Interviewer: The target is ribosome hibernation promoting factor from Gammaproteobacteria, and the binder is an 80-residue minibinder.

The target sequence is MNINISGQNIEVTDALRELTMTKFEKITRHFDHITNVHVIFNAKKMEHTVEATLHVPGEEIFAKATEDDMYKALDEMINKLDRQVRKYKSKVTDHHRGEASHFGEASE

The starting design is QSEEEREQAQAQLALEIGATLMLEVERRKRRGLDGRLDEREARREIERTVRRRVPGRSAEEVLRRDPQARRVLDRLLRSQ

A model of the two together, with the target as the first chain:
């Protein structure tokens, strides 16, 4: 998995990069089908925004958080993203379960 | 302009201080600890960052003169 990190109005230091990669372990611990991740940090006045786009099979998953503390924003974004990944996993599992009963779509 | 450069440098230093503190929290969790940093431990991590980024200054000087850095420390201690 490649995590691409960029900053708007801030420099993404090695420490911030490492922290971000560490926080993503919450997700990668239970889901390994991520090919690419793009994370954007933005610091504008007193608003700190972190957003991420995950590339997974069949779609892109997006999460964004804005807080008055960049590290709080990062944690909130990760939590939102994790919830969306879990929802994606459930959708894919339910779809495969339906295909496993095989009334015909995937076997067709 | 020199004031703007100073403000940007302070903001960037505060950002790196926060990242370093959060990394130490995560390292502790990986070792099976609760991930908490007391004020003494947090100041030690800040001193390491300050020594690296702004040689010749101390964590105490930075925390006294940089409200963003102080805010980062205070939020860490409150959140634990």
């Amino acid at each position: 998995m490649n995590i691409n990190i960029s900053g708007q109005n801030i420099e993404v230091t090695d420490a911030l990069r490492e922290l971000t990669m560490t926080k993503f372990e919450k997700i990668t611990r239970h889901f390994d089908h991520i090919t690419n991740v793009h994370v954007i940090f933005n610091a504008k006045k007193m608003e700190h925004t972190v957003e991420a786009t995950l590339h997974v099979p069949g779609e892109e998953i997006f999460a964004k958080a804005t807080e008055d503390d960049m590290y709080k924003a990062l944690d909130e974004m990760i939590n939102k993203l994790d919830r969306q990944v879990r929802k994606y996993k459930s959708k894919v599992t339910d779809h495969h379960r339906g295909e496993a009963s095989h009334f015909g779509e995937a076997s067709e | 302009q020199s004031e703007e450069e100073r403000e940007q440098a302070q903001a960037q230093l505060a950002l790196e201080i926060g990242a370093t503190l959060m990394l130490e929290v995560e390292r502790r969790k990986r070792r099976g600890l609760d991930g908490r940093l007391d004020e003494r431990e947090a100041r030690r991590e800040i001193e390491r960052t300050v020594r690296r980024r702004v040689p010749g200054r101390s964590a105490e000087e930075v925390l006294r003169r940089d409200p963003q850095a102080r805010r980062v420390l205070d939020r860490l201690l409150r959140s634990q």

Where do they meet?

Designer: The binder's first helix lies across a hydrophobic patch formed by target Ile10, Ala15, Leu19, Met70 and Tyr71, bordered by charged residues such as Glu11, Glu25 and Asp69. Every structure and change in binding here is computed, not measured.

Interviewer: Is the binder's L15Y/G18Q variant going to bind the target worse?

Designer: No, it is predicted to bind better. Binder Tyr15 keeps leucine's contacts with target Ile10 and Met70, leaves Tyr71, reaches Ala43 and hydrogen-bonds to His48. Where glycine offered almost nothing, binder Gln18 hydrogen-bonds to target Asp69 and rests against Met70 and Tyr71. Either replacement could outweigh the lost hydrogen bonds from the binder's backbone to target Tyr71. The pair becomes the running best.

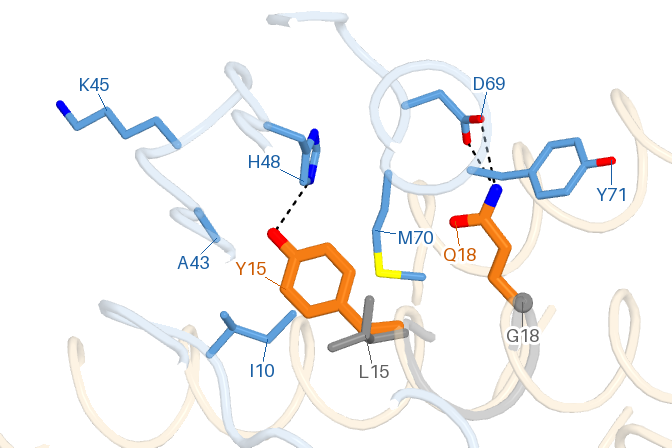
L15Y/G18Q near target Ile10, His48, Asp69 and Tyr71, with old side chains gray, new ones orange and target residues blue. The close-ups each come from a single predicted structure, whose polar contacts are dashed; the description keeps to bonds found in a majority of the models.

Interviewer: What is the expected outcome of Q18A/L23R?

Designer: Probably much weaker binding, with no reliable placement on the target. Alanine cannot make binder Gln18's hydrogen bond to target Asp69, and arginine brings a charge where binder Leu23 covered target Ala15, Glu18 and Leu19. Either could be responsible.

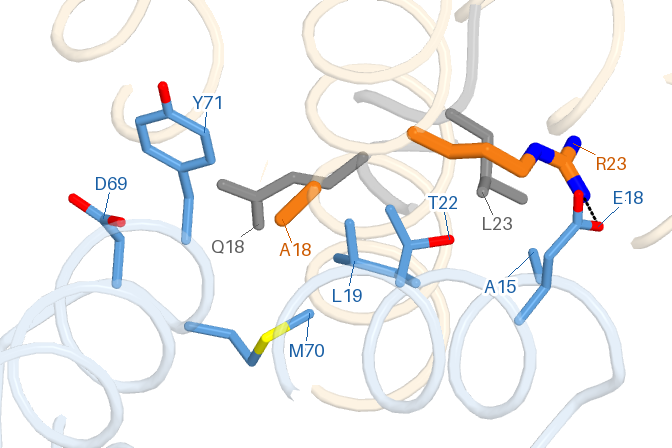
Q18A/L23R with target Ala15, Leu19, Asp69 and Tyr71.

Interviewer: Would E16Q/Q18R be a step backward?

Designer: Yes, predicted binding worsens sharply, and the complex is uncertain. Binder Glu16 lay against target Thr13, and binder Gln18 against target Met70 and Tyr71. Arginine might seem suited to target Asp69 nearby, but it may fit that space poorly. Its effect can't be separated from that of E16Q.

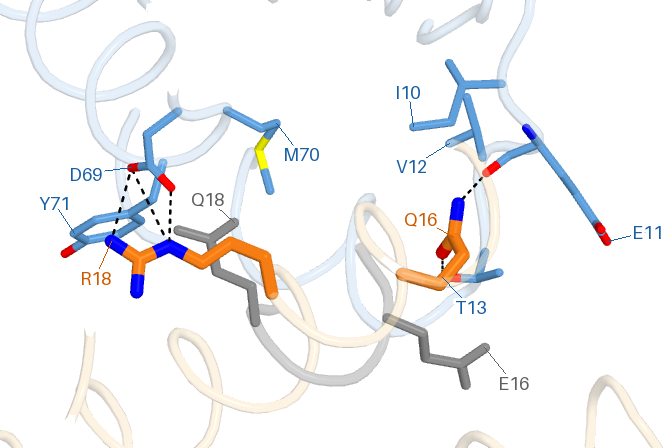
E16Q/Q18R with target Thr13, Asp69, Met70 and Tyr71.

Interviewer: Should Q8I/R30N go into affinity maturation?

Designer: No, it is predicted to undermine binding. Binder Gln8 hydrogen-bonded to the backbone of target Asn9, and binder Arg30 formed a salt bridge with target Glu25. Neither new side chain holds a contact, and the bridge from binder Arg53 to target Glu11 also disappears.

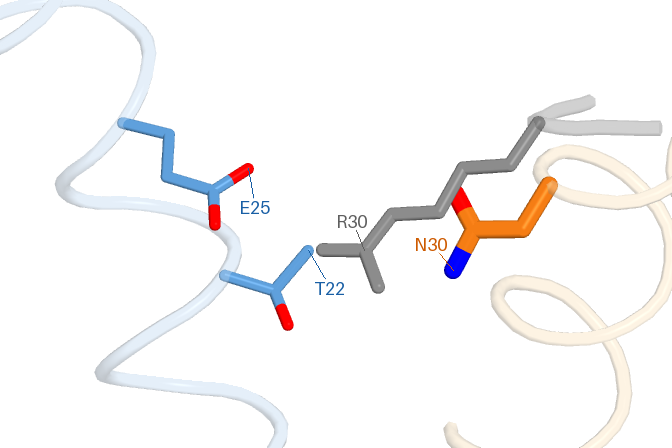
R30N with target Thr22 and Glu25.

Interviewer: Is the E16P/T20W variant going to bind worse?

Designer: Yes, far worse in the prediction, which finds no dependable arrangement. Proline replaces the binder glutamate beside target Thr13 and, lacking a backbone amide hydrogen, may disrupt the helix. Tryptophan adds considerable bulk where binder Thr20 only grazed target Ala15.

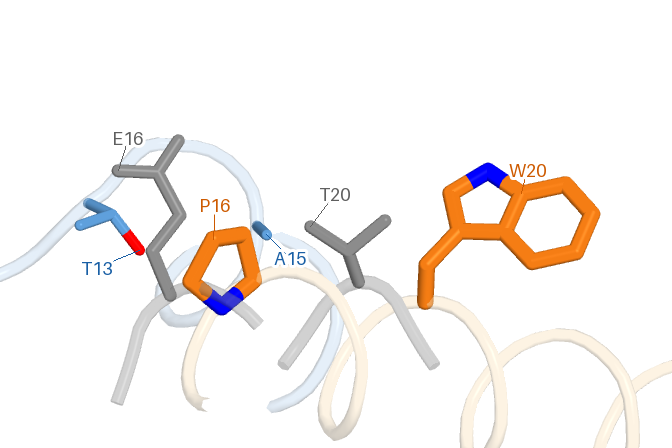
E16P/T20W with target Thr13 and Ala15.

Interviewer: What should we expect from R30H/R53H?

Designer: Probably unchanged binding, so the running best stays. The binder's salt bridges to target Glu25 and Glu11 both go, while binder Glu16 gains a hydrogen bond to target Thr13, and binder Arg75 to the backbone of target Asp68. The bridges may be worth little, or the new bonds may compensate.

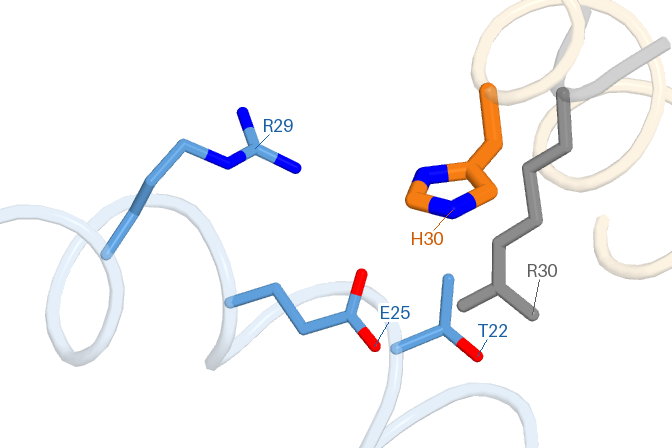
R30H with target Thr22, Glu25 and Arg29.

Interviewer: Would Y15L/M22A set this binder back?

Designer: Yes, modelled binding worsens. Binder Leu15 still meets target Ile10 and Met70 but lacks tyrosine's reach to Ala43 and His48. Binder Ala22 still touches target Leu19 and Tyr71, though with a much smaller side chain. Reduced coverage at either spot could explain the decline.

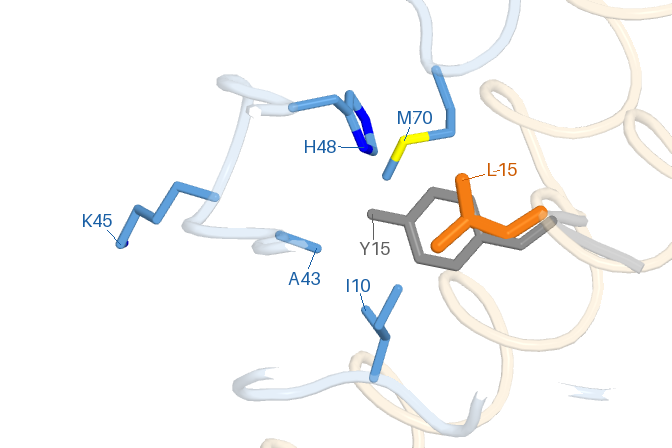
Y15L with target Ile10, Ala43, His48 and Met70.

Interviewer: Does Y15D/A19M belong in affinity maturation?

Designer: No, it is expected to weaken binding greatly. Of tyrosine's partners, binder Asp15 keeps only target Ile10, and a charge probably suits that greasy surface poorly. Binder Met19 reaches beyond target Ala15 to Leu16, Leu19, Met70 and Tyr71, but binder Gln12 loses its hold on target Glu11. Methionine's added contacts don't rescue the pair.

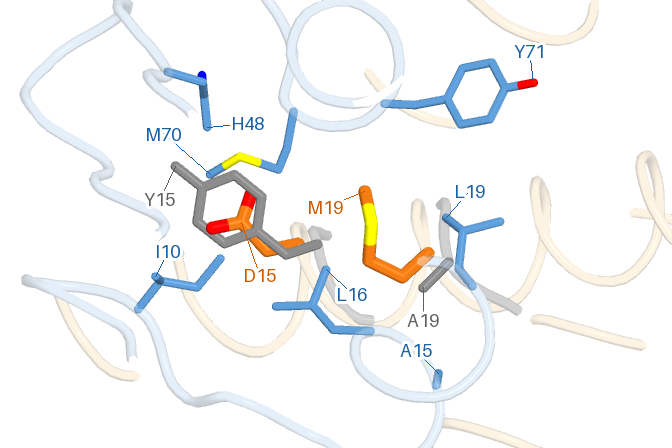
Y15D/A19M with target Ile10, Leu16, His48 and Tyr71.

Interviewer: Will the E16I/L23M variant bind worse?

Designer: Yes, the computed decline is large, and no trustworthy complex emerges. Binder Glu16 loses its polar character beside target Thr13, while flexible methionine replaces the branched leucine against target Ala15, Glu18 and Leu19. The old contacts don't explain so large a drop.

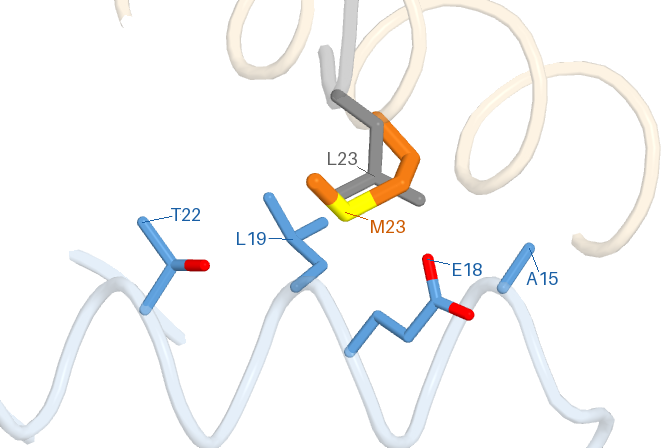
L23M with target Ala15, Glu18 and Leu19.

Interviewer: What is the expected outcome of Q68G/R75Q?

Designer: Probably diminished binding. In the binder's fourth helix, Arg75 formed salt bridges with target Asp68 and Asp69, whereas neutral glutamine only brushes Asp69. Lost charge pairing is a plausible cause, though glycine also drops binder Gln68's faint contact with target His48 and may loosen the helix.

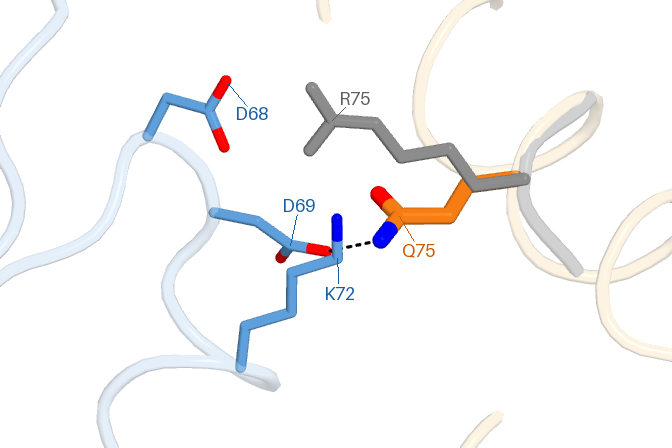
R75Q with target Asp68, Asp69 and Lys72.

Interviewer: Would Q12K/L23Y be a step backward?

Designer: Yes, a large one in predicted binding, with the binder's placement unresolved. Binder Gln12 lay along target Glu11 and hydrogen-bonded to its backbone, a geometry lysine may not reproduce despite its complementary charge. Tyrosine may also be too bulky for binder Leu23's place by target Ala15 and Leu19.

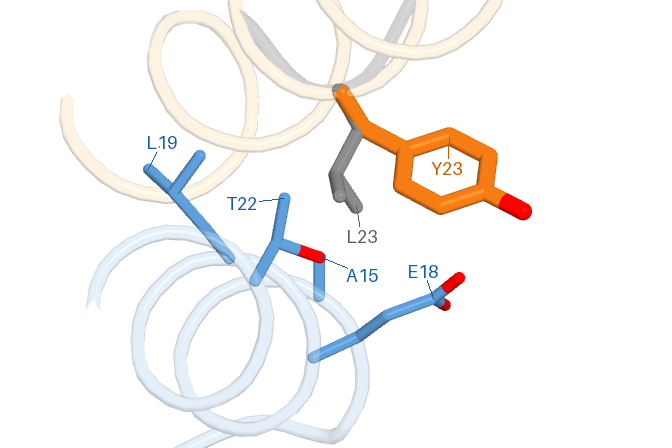
L23Y, laid onto the earlier design's pose, with target Ala15, Glu18 and Leu19.

Interviewer: Should Q12Y/R53L be taken forward?

Designer: No, predicted binding falls steeply, without a convincing bound structure. Both original binder residues engaged target Glu11. Since the Arg53 salt bridge was lost without evident cost in R30H/R53H, I suspect the loss of binder Gln12, but this trial doesn't isolate it.

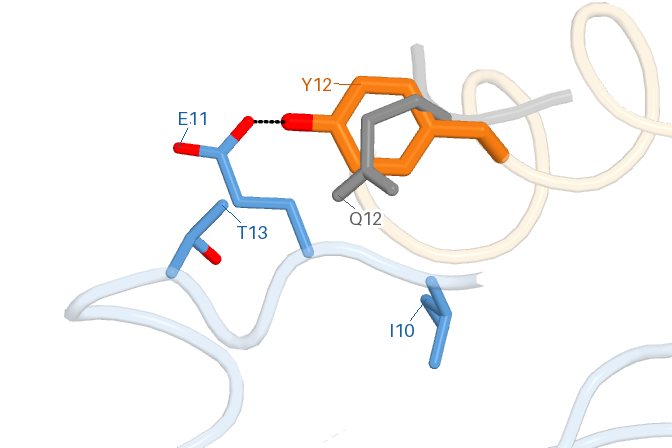
Q12Y with target Ile10, Glu11 and Thr13.

Interviewer: Is the E16Y/E26M variant going to bind worse?

Designer: Yes, worse as modelled. Binder Tyr16 extends from target Thr13 to Ile10 and Glu11, taking over the backbone hydrogen bond from binder Gln12, which shifts to target Asn9. Binder Met26 touches target Leu19 and Thr22 but gives up the salt bridge to Lys23. The rearranged bonds or the lost charge could be the cost.

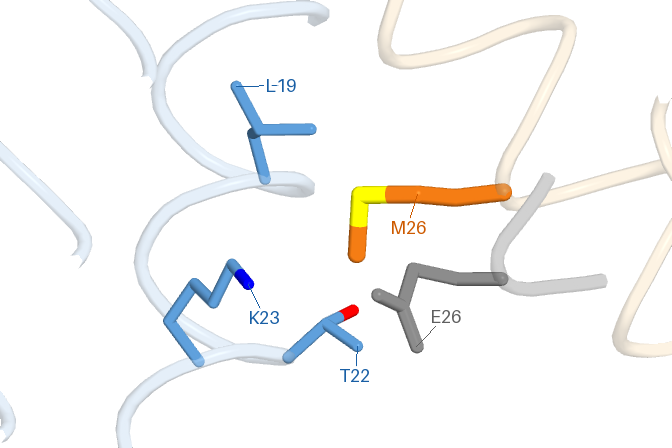
E26M with target Leu19, Thr22 and Lys23.

Interviewer: What is the prediction for E26D/R53N?

Designer: Probably weaker binding. Binder Asp26 keeps the charge but is shorter, losing the bridge to target Lys23 and only skimming Thr22. Binder Asn53 drops the bridge to target Glu11. That loss was tolerated before, so reach at binder position 26 may matter more.

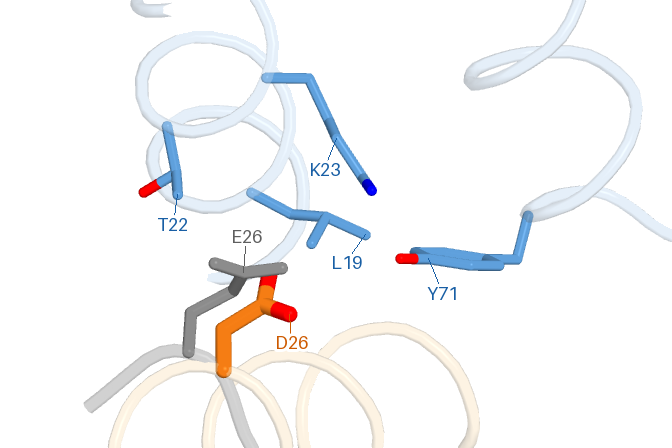
E26D with target Leu19, Thr22 and Lys23.

Interviewer: Would Y15I/M22Q be a step backward?

Designer: No, a predicted step forward, and it becomes the running best. Binder Ile15 gives up target Ala43 and the hydrogen bond to His48, yet still touches Ile10, His48 and Met70, so that bond appears dispensable. Binder Gln22 keeps methionine's contacts with target Leu19 and Tyr71, and binder Gln18 gains a hydrogen bond to the backbone of target Tyr71. The helix may sit better, though neither replacement can take sole credit.

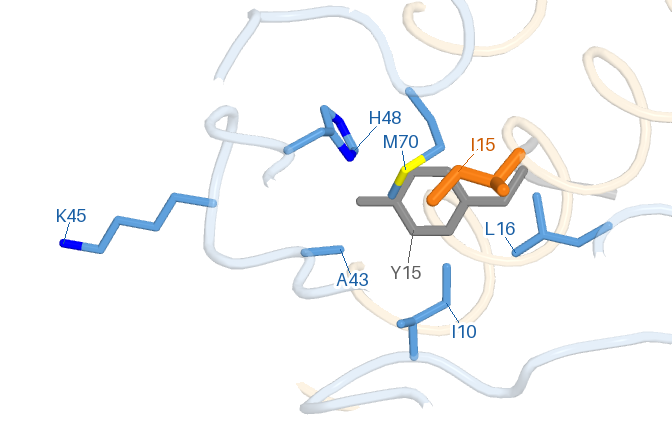
Y15I with target Ile10, Ala43, His48 and Met70.

Interviewer: Should Q22F/R27K go into affinity maturation?

Designer: No, it is expected to reduce binding. Binder Phe22 still meets target Leu19 and Tyr71, and binder Lys27 preserves arginine's salt bridge to target Glu18. Binder Leu23 loses target Ala15, but other contacts form, including a hydrogen bond from binder Glu26 to target Tyr71. The contacts give no clear explanation.

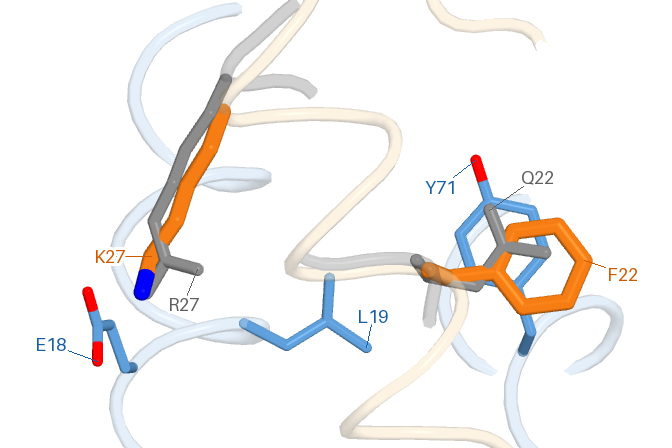
Q22F/R27K with target Glu18, Leu19 and Tyr71.

Interviewer: Will the A11M/R53K variant bind worse?

Designer: No, predicted binding improves, making this the running best. Binder Ala11 had no lasting contact, whereas methionine reaches target Ala43 and His48, taking over the latter from binder Ile15. Binder Lys53 loses the bridge to target Glu11 and merely grazes Thr13. The new hydrophobic contact plausibly helps, although the replacements aren't tested separately.

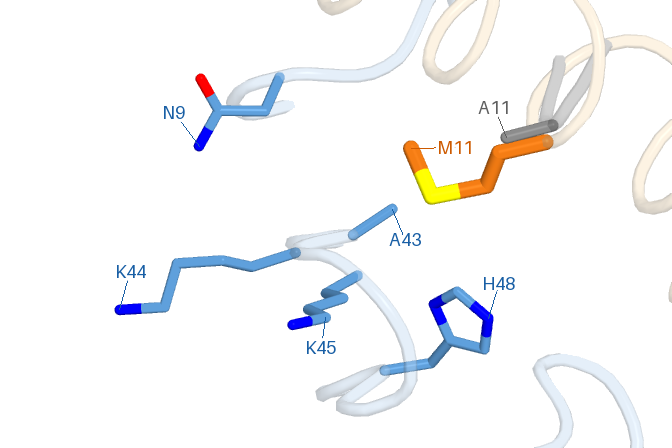
A11M with target Ala43, Lys44 and His48.

Interviewer: What is the expected outcome of E41Q/R52E?

Designer: Probably unchanged binding, so the pair isn't kept. Both positions lie in the binder's second helix and make no persistent target contact before or after. Elsewhere, binder Met11 gains target Lys44, while binder Arg27 loses its bridge to target Glu18.

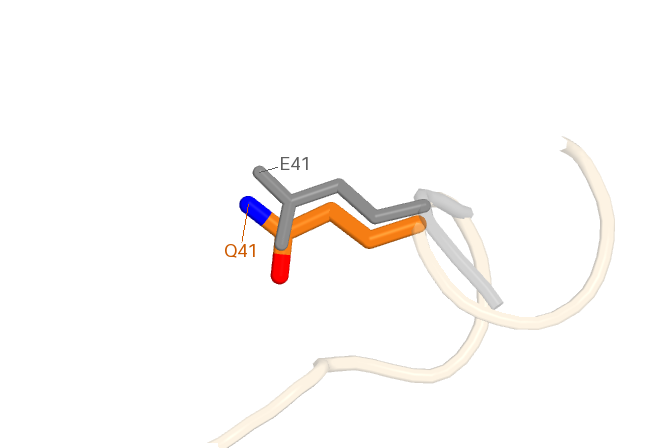
E41Q, with no target residue close enough to be drawn.

Interviewer: Which design is best overall?

Designer: The one carrying A11M/L15I/G18Q/M22Q/R53K. It is predicted to bind far better than the start, and its interface is confidently modelled.

Its sequence is QSEEEREQAQMQLAIEIQATLQLEVERRKRRGLDGRLDEREARREIERTVRRKVPGRSAEEVLRRDPQARRVLDRLLRSQ

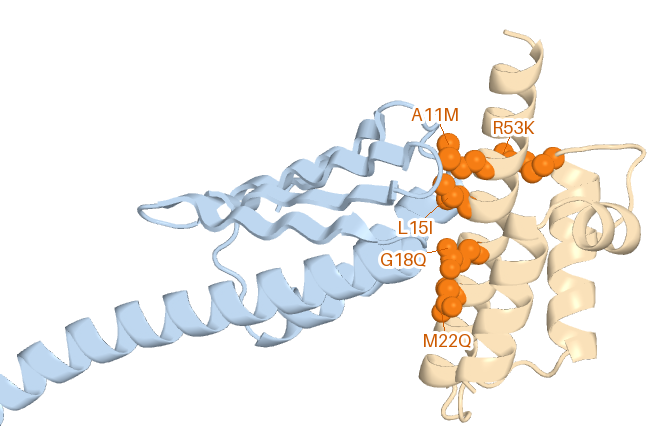
The final complex, with the target pale blue, the binder pale orange and side chains that differ from the start as orange spheres.

Interviewer: What does this target want from a binder?

Designer: The predictions favor a first helix that combines fitted hydrophobic side chains with well-placed glutamines. Binder Met11 covers target Ala43 and His48, binder Ile15 meets target Ile10 and Met70, and binder Ala19 and Leu23 sit over target Ala15, the leucine also reaching Glu18 and Leu19. Binder Gln8 and Gln12 hydrogen-bond to the target backbone at Asn9 and Glu11. Binder Gln18 bonds to target Asp69 and the Tyr71 backbone, while binder Gln22 lies against target Leu19 and Tyr71.

Around that core, they favor binder Glu16 by target Thr13, binder Glu26 long enough to reach target Thr22, and positive binder Arg75 facing target Asp68 and Asp69. Salt bridges from binder positions 27, 30 and 53 look more negotiable.

They disfavor variants with proline in the first helix, aspartate at binder position 15, or replacements of binder Gln12, Glu16, Gln18 or Leu23. Because the replacements come in pairs, each single-position preference remains an inference.